User: The target is a cyclic nucleotide-binding domain-containing protein from Betaproteobacteria.

Target sequence: MSNFQIEEFSAGQTIFKLGDPATHLYFLEKGEVELIDKNERVFGVIPQGQSFGEAAILSGGIRGASIRAKGDVLCKKINNQEAAELLSTYSPLLVVIMEALLLQQTMNNAVKNT

Starting minibinder: MSEKLSAKDMKKDLKKILSEYEDVLEEFENSEEILKAFELVIDIVEEDPKDEELSDFVYTIIYSIIIRYALGIPPV

Predicted complex (target, then binder):
Amino acid sequence: MSNFQIEEFSAGQTIFKLGDPATHLYFLEKGEVELIDKNERVFGVIPQGQSFGEAAILSGGIRGASIRAKGDVLCKKINNQEAAELLSTYSPLLVVIMEALLLQQTMNNAVKNT
Amino acid sequence: MSEKLSAKDMKKDLKKILSEYEDVLEEFENSEEILKAFELVIDIVEEDPKDEELSDFVYTIIYSIIIRYALGIPPV
């Protein structure tokens, strides 16, 4: 059974940046994080209890936005290899379908941003 | 009244969550295929519940993706 690592962030601290390789999936245990676009504008907030960093599920996944701690934040995180293994252990089909959904989401957003 | 949903609560409510965003998702290109894929993912995880820790992991991811997909937010 994989163990999640605990990581804490202070208000204003960047967790990852737009365009970074997606190496970890995060679960927001306490606090909130901001979504930052390519123009450094906040365009969303992810509340406690959600996950983020789902591009890690994609092979060669890239962060579609920067993530910044809004206040003090506590996360659990898991690397992309372990995340894929856990999803595959749940069901072999789950990873395939989720990858397809995320790729479609990426294509939809790329068209809108051009 | 406003309490954080647990993984068990999300497991019971994933179809409800999807239905809450159905109107928005229907406006995407390939909306029929997108909705079918989400329904299939939900069916897979509901048909064969695993231990609490693995279920919590998977349901939280699915819940989060449905919401961000509907909001037009790219994968992060």

Advisor: All structures and binding outcomes here are computed predictions rather than measurements.

User: The first mutant carries F28->T and N30->L, in a binder loop where F28 grazes target N108 and K112, and N30 grazes Q104. Is it a stronger binder than the starting design?

Advisor: No, it is predicted to be weaker. Neither new residue holds a contact, and binder R68 leaves target F52. Such faint original contacts hardly explain the drop. The starting design remains the current lead.

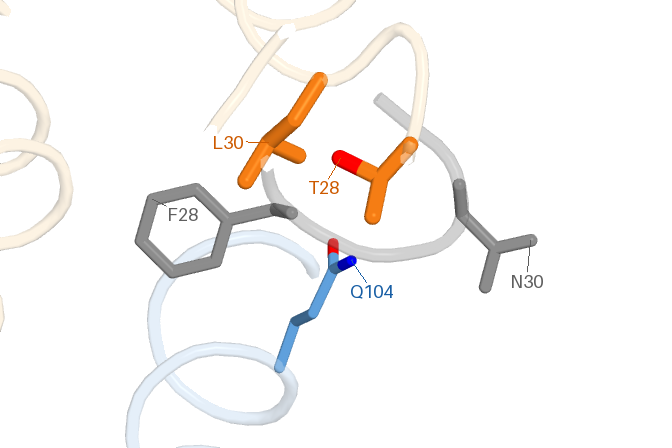
F28->T and N30->L near target Q104, with the old binder overlaid on the new pose, old side chains gray, new ones orange and target residues blue. The close-ups each come from a single predicted structure, whose polar contacts are dashed; only those that persist from model to model count as bonds in the text.

User: Binder loop residue K4 skims target E29 and Q48, while K50, in another loop, rests on Y90. Do K4->N and K50->H improve binding?

Advisor: No, predicted binding stays about the same, so neither is kept. N4 makes no lasting contact, while H50 lies against target T89 and Y90. Histidine's ring seems an adequate substitute for lysine's chain.

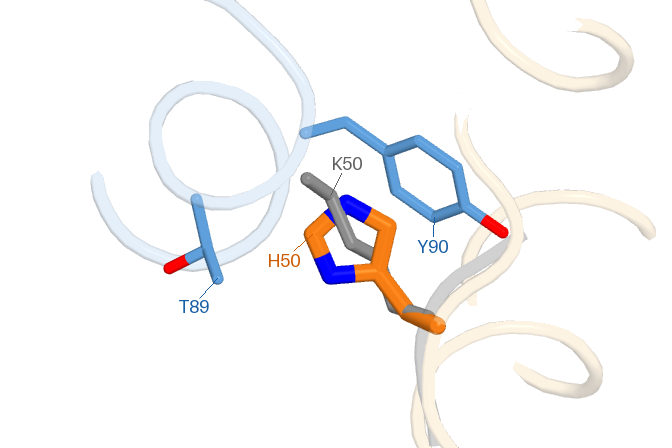
K50->H beside target T89 and Y90.

User: A37 and F38, in the binder's third helix, both touch target L101. Do A37->V and F38->H leave binding unchanged?

Advisor: Yes, it is essentially unchanged in the prediction, and the current lead stays. V37 still meets target L101, but the more polar H38 loses it. Binder I44 gains target L94, which may compensate.

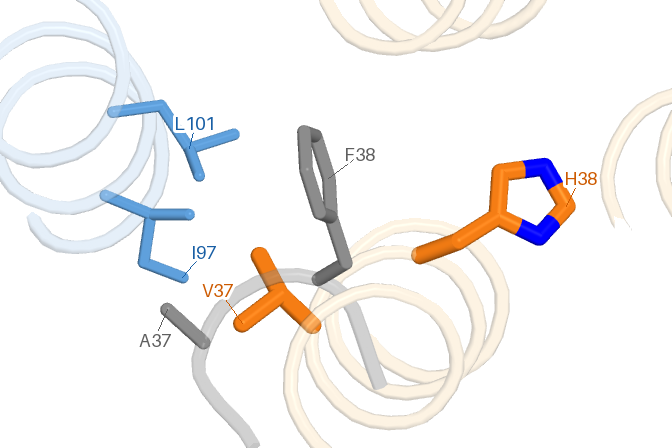
A37->V and F38->H with target I97 and L101.

User: Take K4->F, F38->L, K50->R and E53->L. Besides the contacts of K4, F38 and K50 already described, E53 in the binder's fourth helix brushes target M1 and S2. Would this mutant bind more weakly or more strongly?

Advisor: Far more weakly, by prediction. Binder F4 reaches target F27, L38 keeps L101, and R50 keeps Y90 while hydrogen-bonding to the T89 backbone. L53 finds no stable partner. Binder F57 and V58 lose target L25 and L94, respectively, but so does a tolerated mutant, K4->N with K50->H, so the cause is unclear.

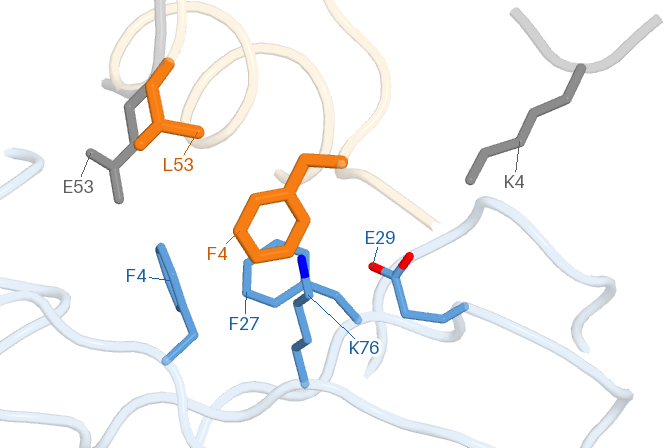
K4->F and E53->L with target F4, F27, E29 and K76, the old binder overlaid on the new pose.

User: Binder V45, in the third helix, sits against target Y90 and L94, and its backbone hydrogen-bonds to Y90. Does V45->I with F38->L, at the L101 contact, enhance binding?

Advisor: No, it reduces predicted binding. Binder L38 retains target L101, and I45 retains its Y90 interactions but loses L94. The pair may fit this hydrophobic surface less snugly, though neither replacement is isolated.

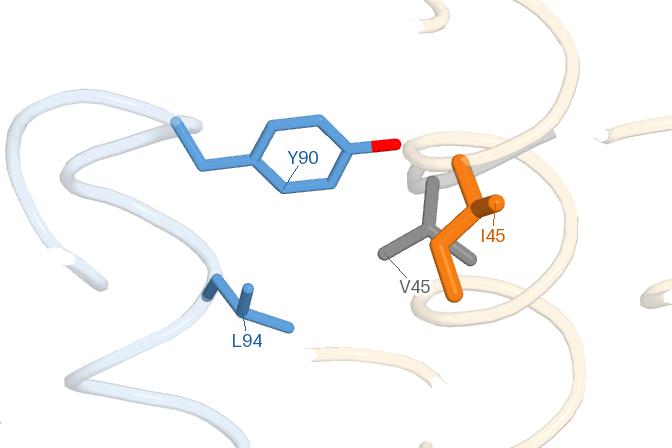
V45->I beside target Y90 and L94.

User: Binder R68, in the fourth helix, touches target I46 and F52, hydrogen-bonds to Q50 and the S51 backbone, and forms a salt bridge with E54. Is a mutant with R68->K and F38->A, again at the L101 contact, stronger than the current lead?

Advisor: No, it is modelled as weaker. K68 preserves everything except the bond to target Q50. A38 makes no lasting contact, and binder Y69 also loses target L101. Thinner coverage of that leucine may contribute.

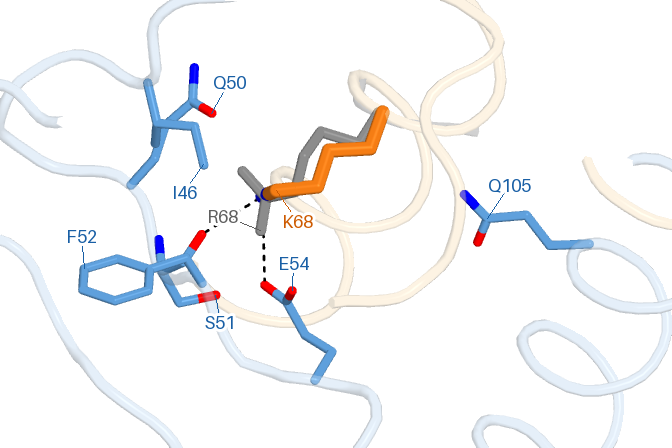
R68->K among target I46, Q50, S51, F52, E54 and Q105.

User: V41, in the binder's third helix, contacts target L94 and I97. P75, in its tail, touches A55, L102, Q105 and T106 and shares a backbone hydrogen bond with G64. Do V41->L and P75->A make it bind better?

Advisor: Yes, predicted binding goes up, and this mutant becomes the current lead. L41 adds target M98, while A75 gives up proline's packing but keeps the G64 bond. Binder I44, D48 and E53 gain target L94, Y90 and M1, respectively. The longer leucine plausibly fills the hydrophobic patch better, although the replacements share the credit.

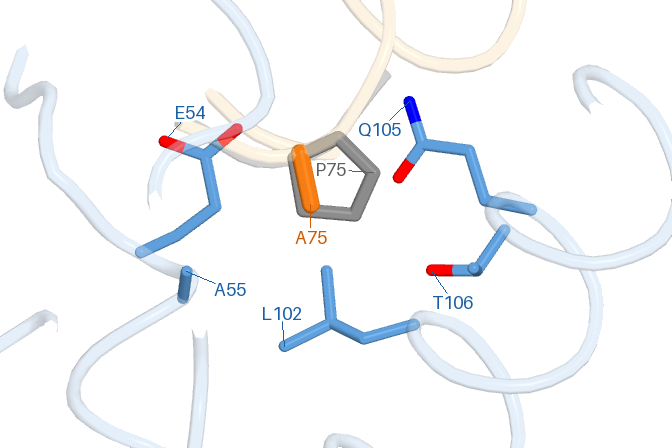
P75->A with target E54, A55, L102, Q105 and T106.

User: Binder loop residue E29 has no regular partner, while I61, in the fourth helix, nestles against target L25, F27 and M98. Do E29->P and I61->L leave binding unchanged?

Advisor: No, computed binding goes down. P29 only grazes target Q104 and N108, and L61 trades F27 for I57 and L87. Binder I65, R68 and P74 also shed contacts. Proline may constrain the loop unfavorably, but its effect cannot be separated from leucine's.

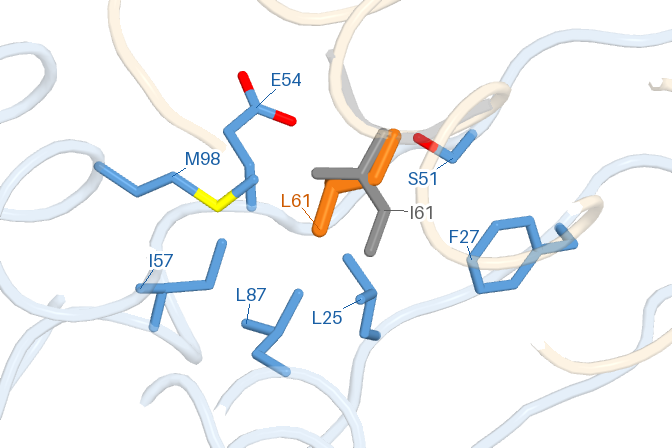
I61->L among target L25, F27, S51, E54, I57, L87 and M98.

User: F57, in the binder's fourth helix, is surrounded by target F4, L25, F27, A83, L86 and L87, and V45 leans on Y90. Would V45->Y with F57->Q bind more weakly or more strongly?

Advisor: Much more weakly, the prediction suggests. Q57 keeps only target F4 and F27, and Y45 touches Y90 without the backbone bond. A polar amide is probably a poor filler for the greasy pocket that holds phenylalanine, though the bulky tyrosine may hurt too.

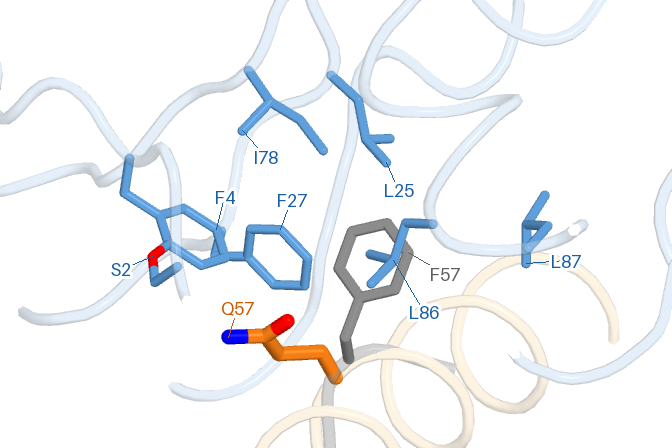
F57->Q with target S2, F4, L25, F27, I78, L86 and L87.

User: Binder V45 touches target Y90, E53 touches M1, and along the fourth helix L54 meets L86 and Y90, and I65 meets E54 and L102. Does combining V45->L, E53->M, L54->I and I65->N enhance binding?

Advisor: No, predicted binding falls sharply. L45 disengages, M53 shifts to target S2 and F4, and I54 keeps leucine's partners. N65 hydrogen-bonds to target E54 but abandons L102. That polar bond may not repay the lost hydrophobic packing.

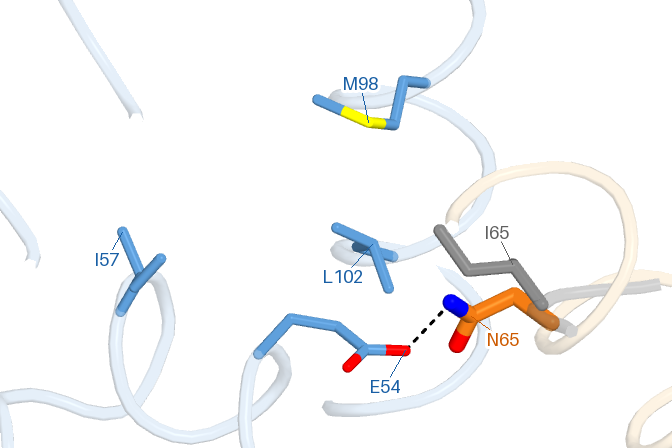
I65->N with target E54, I57, M98 and L102.

User: Consider D48->K, I61->T, G72->Y and V76->A. The backbone of binder loop residue D48 bonds to target Y90, and I61 contacts L25, F27 and M98. In the tail, G72 skims target N109 and K112, while V76 touches F16 and A65 and makes backbone bonds to E54 and R63. Is this mutant stronger?

Advisor: No, it is predicted to be far weaker. K48 still engages target Y90 and Y72 meets K112, but T61 retains only M98. A76 exchanges target A65 for I67 and loses the E54 bond. Shrinking hydrophobic side chains at 61 and 76 is a plausible cause.

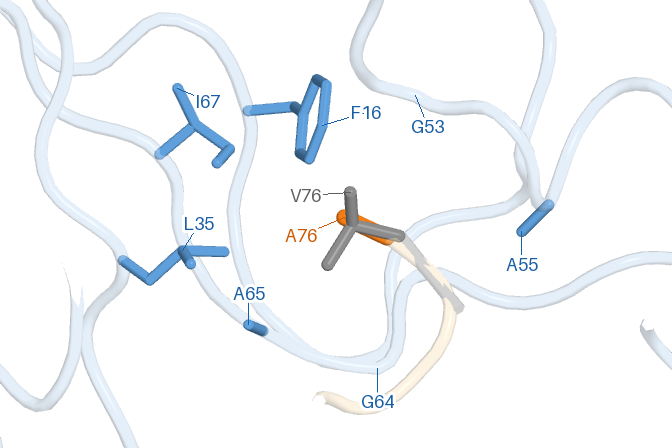
V76->A among target F16, L35, G53, A55, G64, A65 and I67.

User: Binder Y63, in the fourth helix, lies against target Q50. Does Y63->F with V45->L, at the Y90 contact, give better binding?

Advisor: No, modelled binding is about level, and neither is kept. F63 still touches target Q50, so the hydroxyl appears dispensable. L45 meets target Y90 without the backbone bond, which binder E46 now supplies. Leucine here is therefore unlikely to explain, by itself, the earlier drop alongside I65->N.

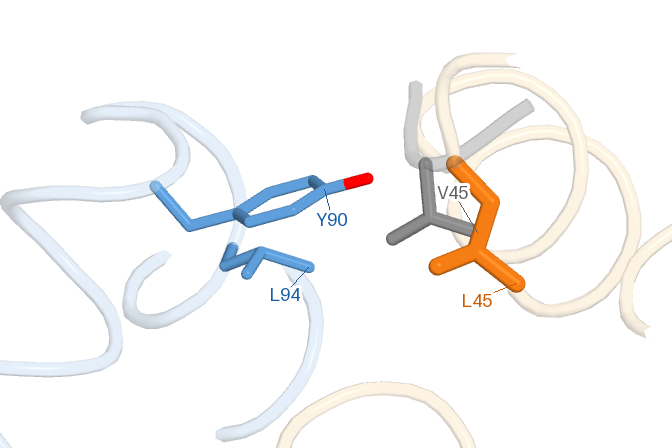
V45->L beside target Y90 and L94.

User: Binder K50 rests on target Y90, and R68 touches I46 and F52, bonds to the S51 backbone and pairs with E54. Do K50->S and R68->Y leave binding unchanged?

Advisor: No, predicted binding drops steeply. The mutant has no reliable modelled position on the target, so new contacts cannot be assigned. A rigid ring may fit poorly where flexible arginine lies, but that is a guess, and the serine could contribute.

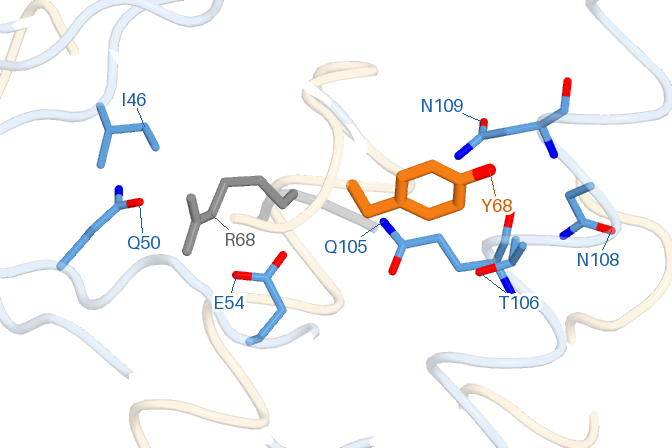
R68->Y, with the mutant overlaid on the earlier design's pose beside target I46, Q50, E54, Q105, T106, N108 and N109.

User: What about R68->G, L71->K, I73->Y and V76->L? Binder R68 has its salt bridge to target E54, and L71, in the same helix, has no regular partner. In the tail, I73 touches target L35 and F43 and bonds through its backbone to Q105, while V76 sits on F16 and A65. Weaker or stronger?

Advisor: Stronger, most likely, and this prediction makes it the current lead. G68 only brushes target Q105, and K71 stays free. Y73 keeps isoleucine's contacts, adds target G44 and hydrogen-bonds to the V45 backbone. L76 packs against target L35, A65 and I67, keeping the R63 bond but losing F16 and E54. Binder Y69 gains bonds to the target's L101 and Q105 backbones. The salt bridge is evidently dispensable here, and removing arginine may make room for the larger tail residues, though no replacement is isolated.

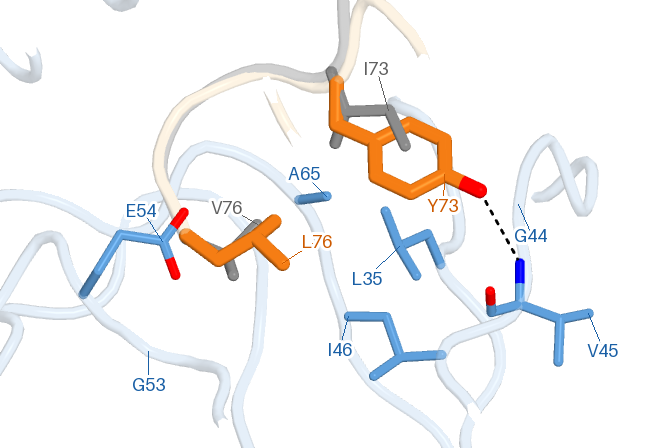
V76->L and I73->Y with target L35, G44, V45, I46, G53, E54 and A65.

User: Binder A37 touches target L101, and I61 still touches L25, F27 and M98. Do A37->N and I61->L enhance binding?

Advisor: No, predicted binding is virtually unaltered, so the current lead stands. N37 adds target I97, while L61 loses F27 and picks up E54, I57 and L87. Leucine seems tolerable here, which hints that E29->P matters in the earlier pairing, although the backgrounds differ.

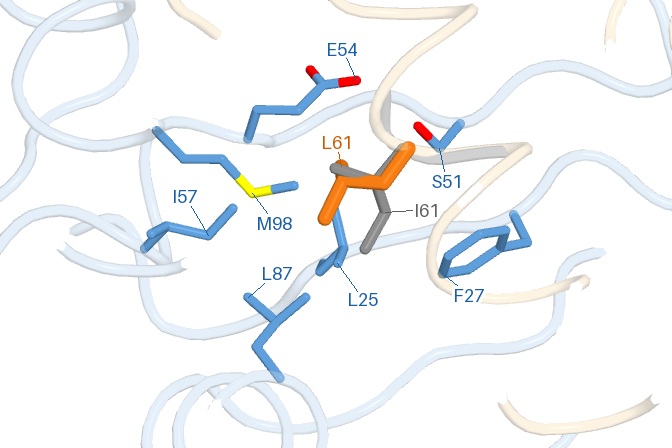
I61->L among target L25, F27, S51, E54, I57, L87 and M98.

User: Along the binder's fourth helix, E53 touches target M1, L54 touches M1 and Y90, V58 touches Y90 and L94, and I61 sits as before. Is a mutant with E53->M, L54->V, V58->L and I61->L stronger?

Advisor: No, it is computed to be far weaker. M53 and V54 both lose target M1, L58 keeps valine's partners, and L61 again swaps F27 for I57 and L87. Binder V45 loses target Y90, and F57 loses A83. Reshaping several neighbors at once may spoil the helix's fit even when they remain hydrophobic.

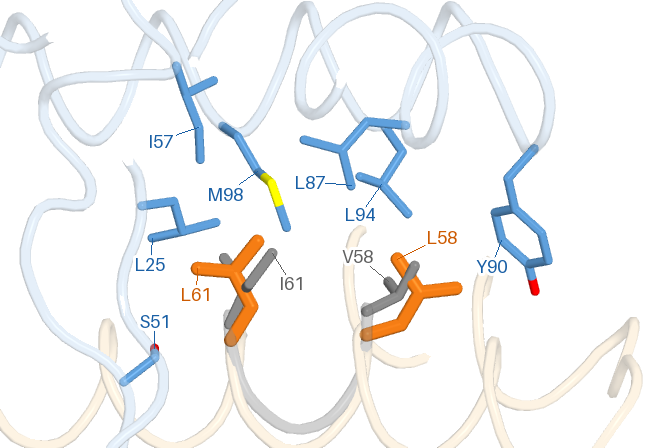
I61->L and V58->L with target L25, S51, I57, L87, Y90, L94 and M98.

User: Which design comes out best, and what does this target want?

Advisor: The best carries V41->L, P75->A, R68->G, L71->K, I73->Y and V76->L. It is predicted to bind far better than the start, with a confidently modelled interface.

Final sequence: MSEKLSAKDMKKDLKKILSEYEDVLEEFENSEEILKAFELLIDIVEEDPKDEELSDFVYTIIYSIIIGYAKGYPAL

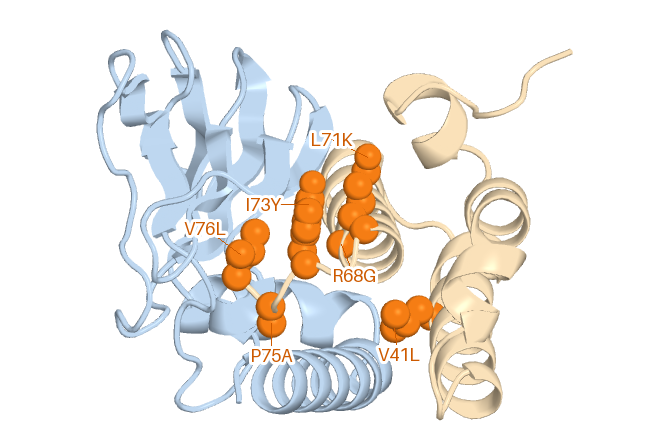
The whole final complex, with the target pale blue, the binder pale orange and side chains that differ from the start as orange spheres.

The predictions favor a well-fitted hydrophobic core. In the binder's fourth helix, that means aromatic F57 in the pocket lined by target F4, F27, L86 and L87, isoleucine or possibly leucine at 61 against L25 and M98, and I65 against L102. In the third helix, they favor leucine at 41 across target L94, I97, M98 and L101. Binder V45, L54 and V58 surround target Y90, while S64 hydrogen-bonds to S51.

In the tail, they favor tyrosine at 73 and leucine at 76 against the target's strands, together with glycine at 68 and alanine at 75, whose backbone bonds to target G64. Binder positions 37 and 63 appear more forgiving.

Mutants with polar residues at 57, 61 or 65, with K50->S plus R68->Y, or with the helix around 54 and 58 repacked are all predicted to bind much worse. Those changes are best avoided, bearing in mind that each comes with other replacements.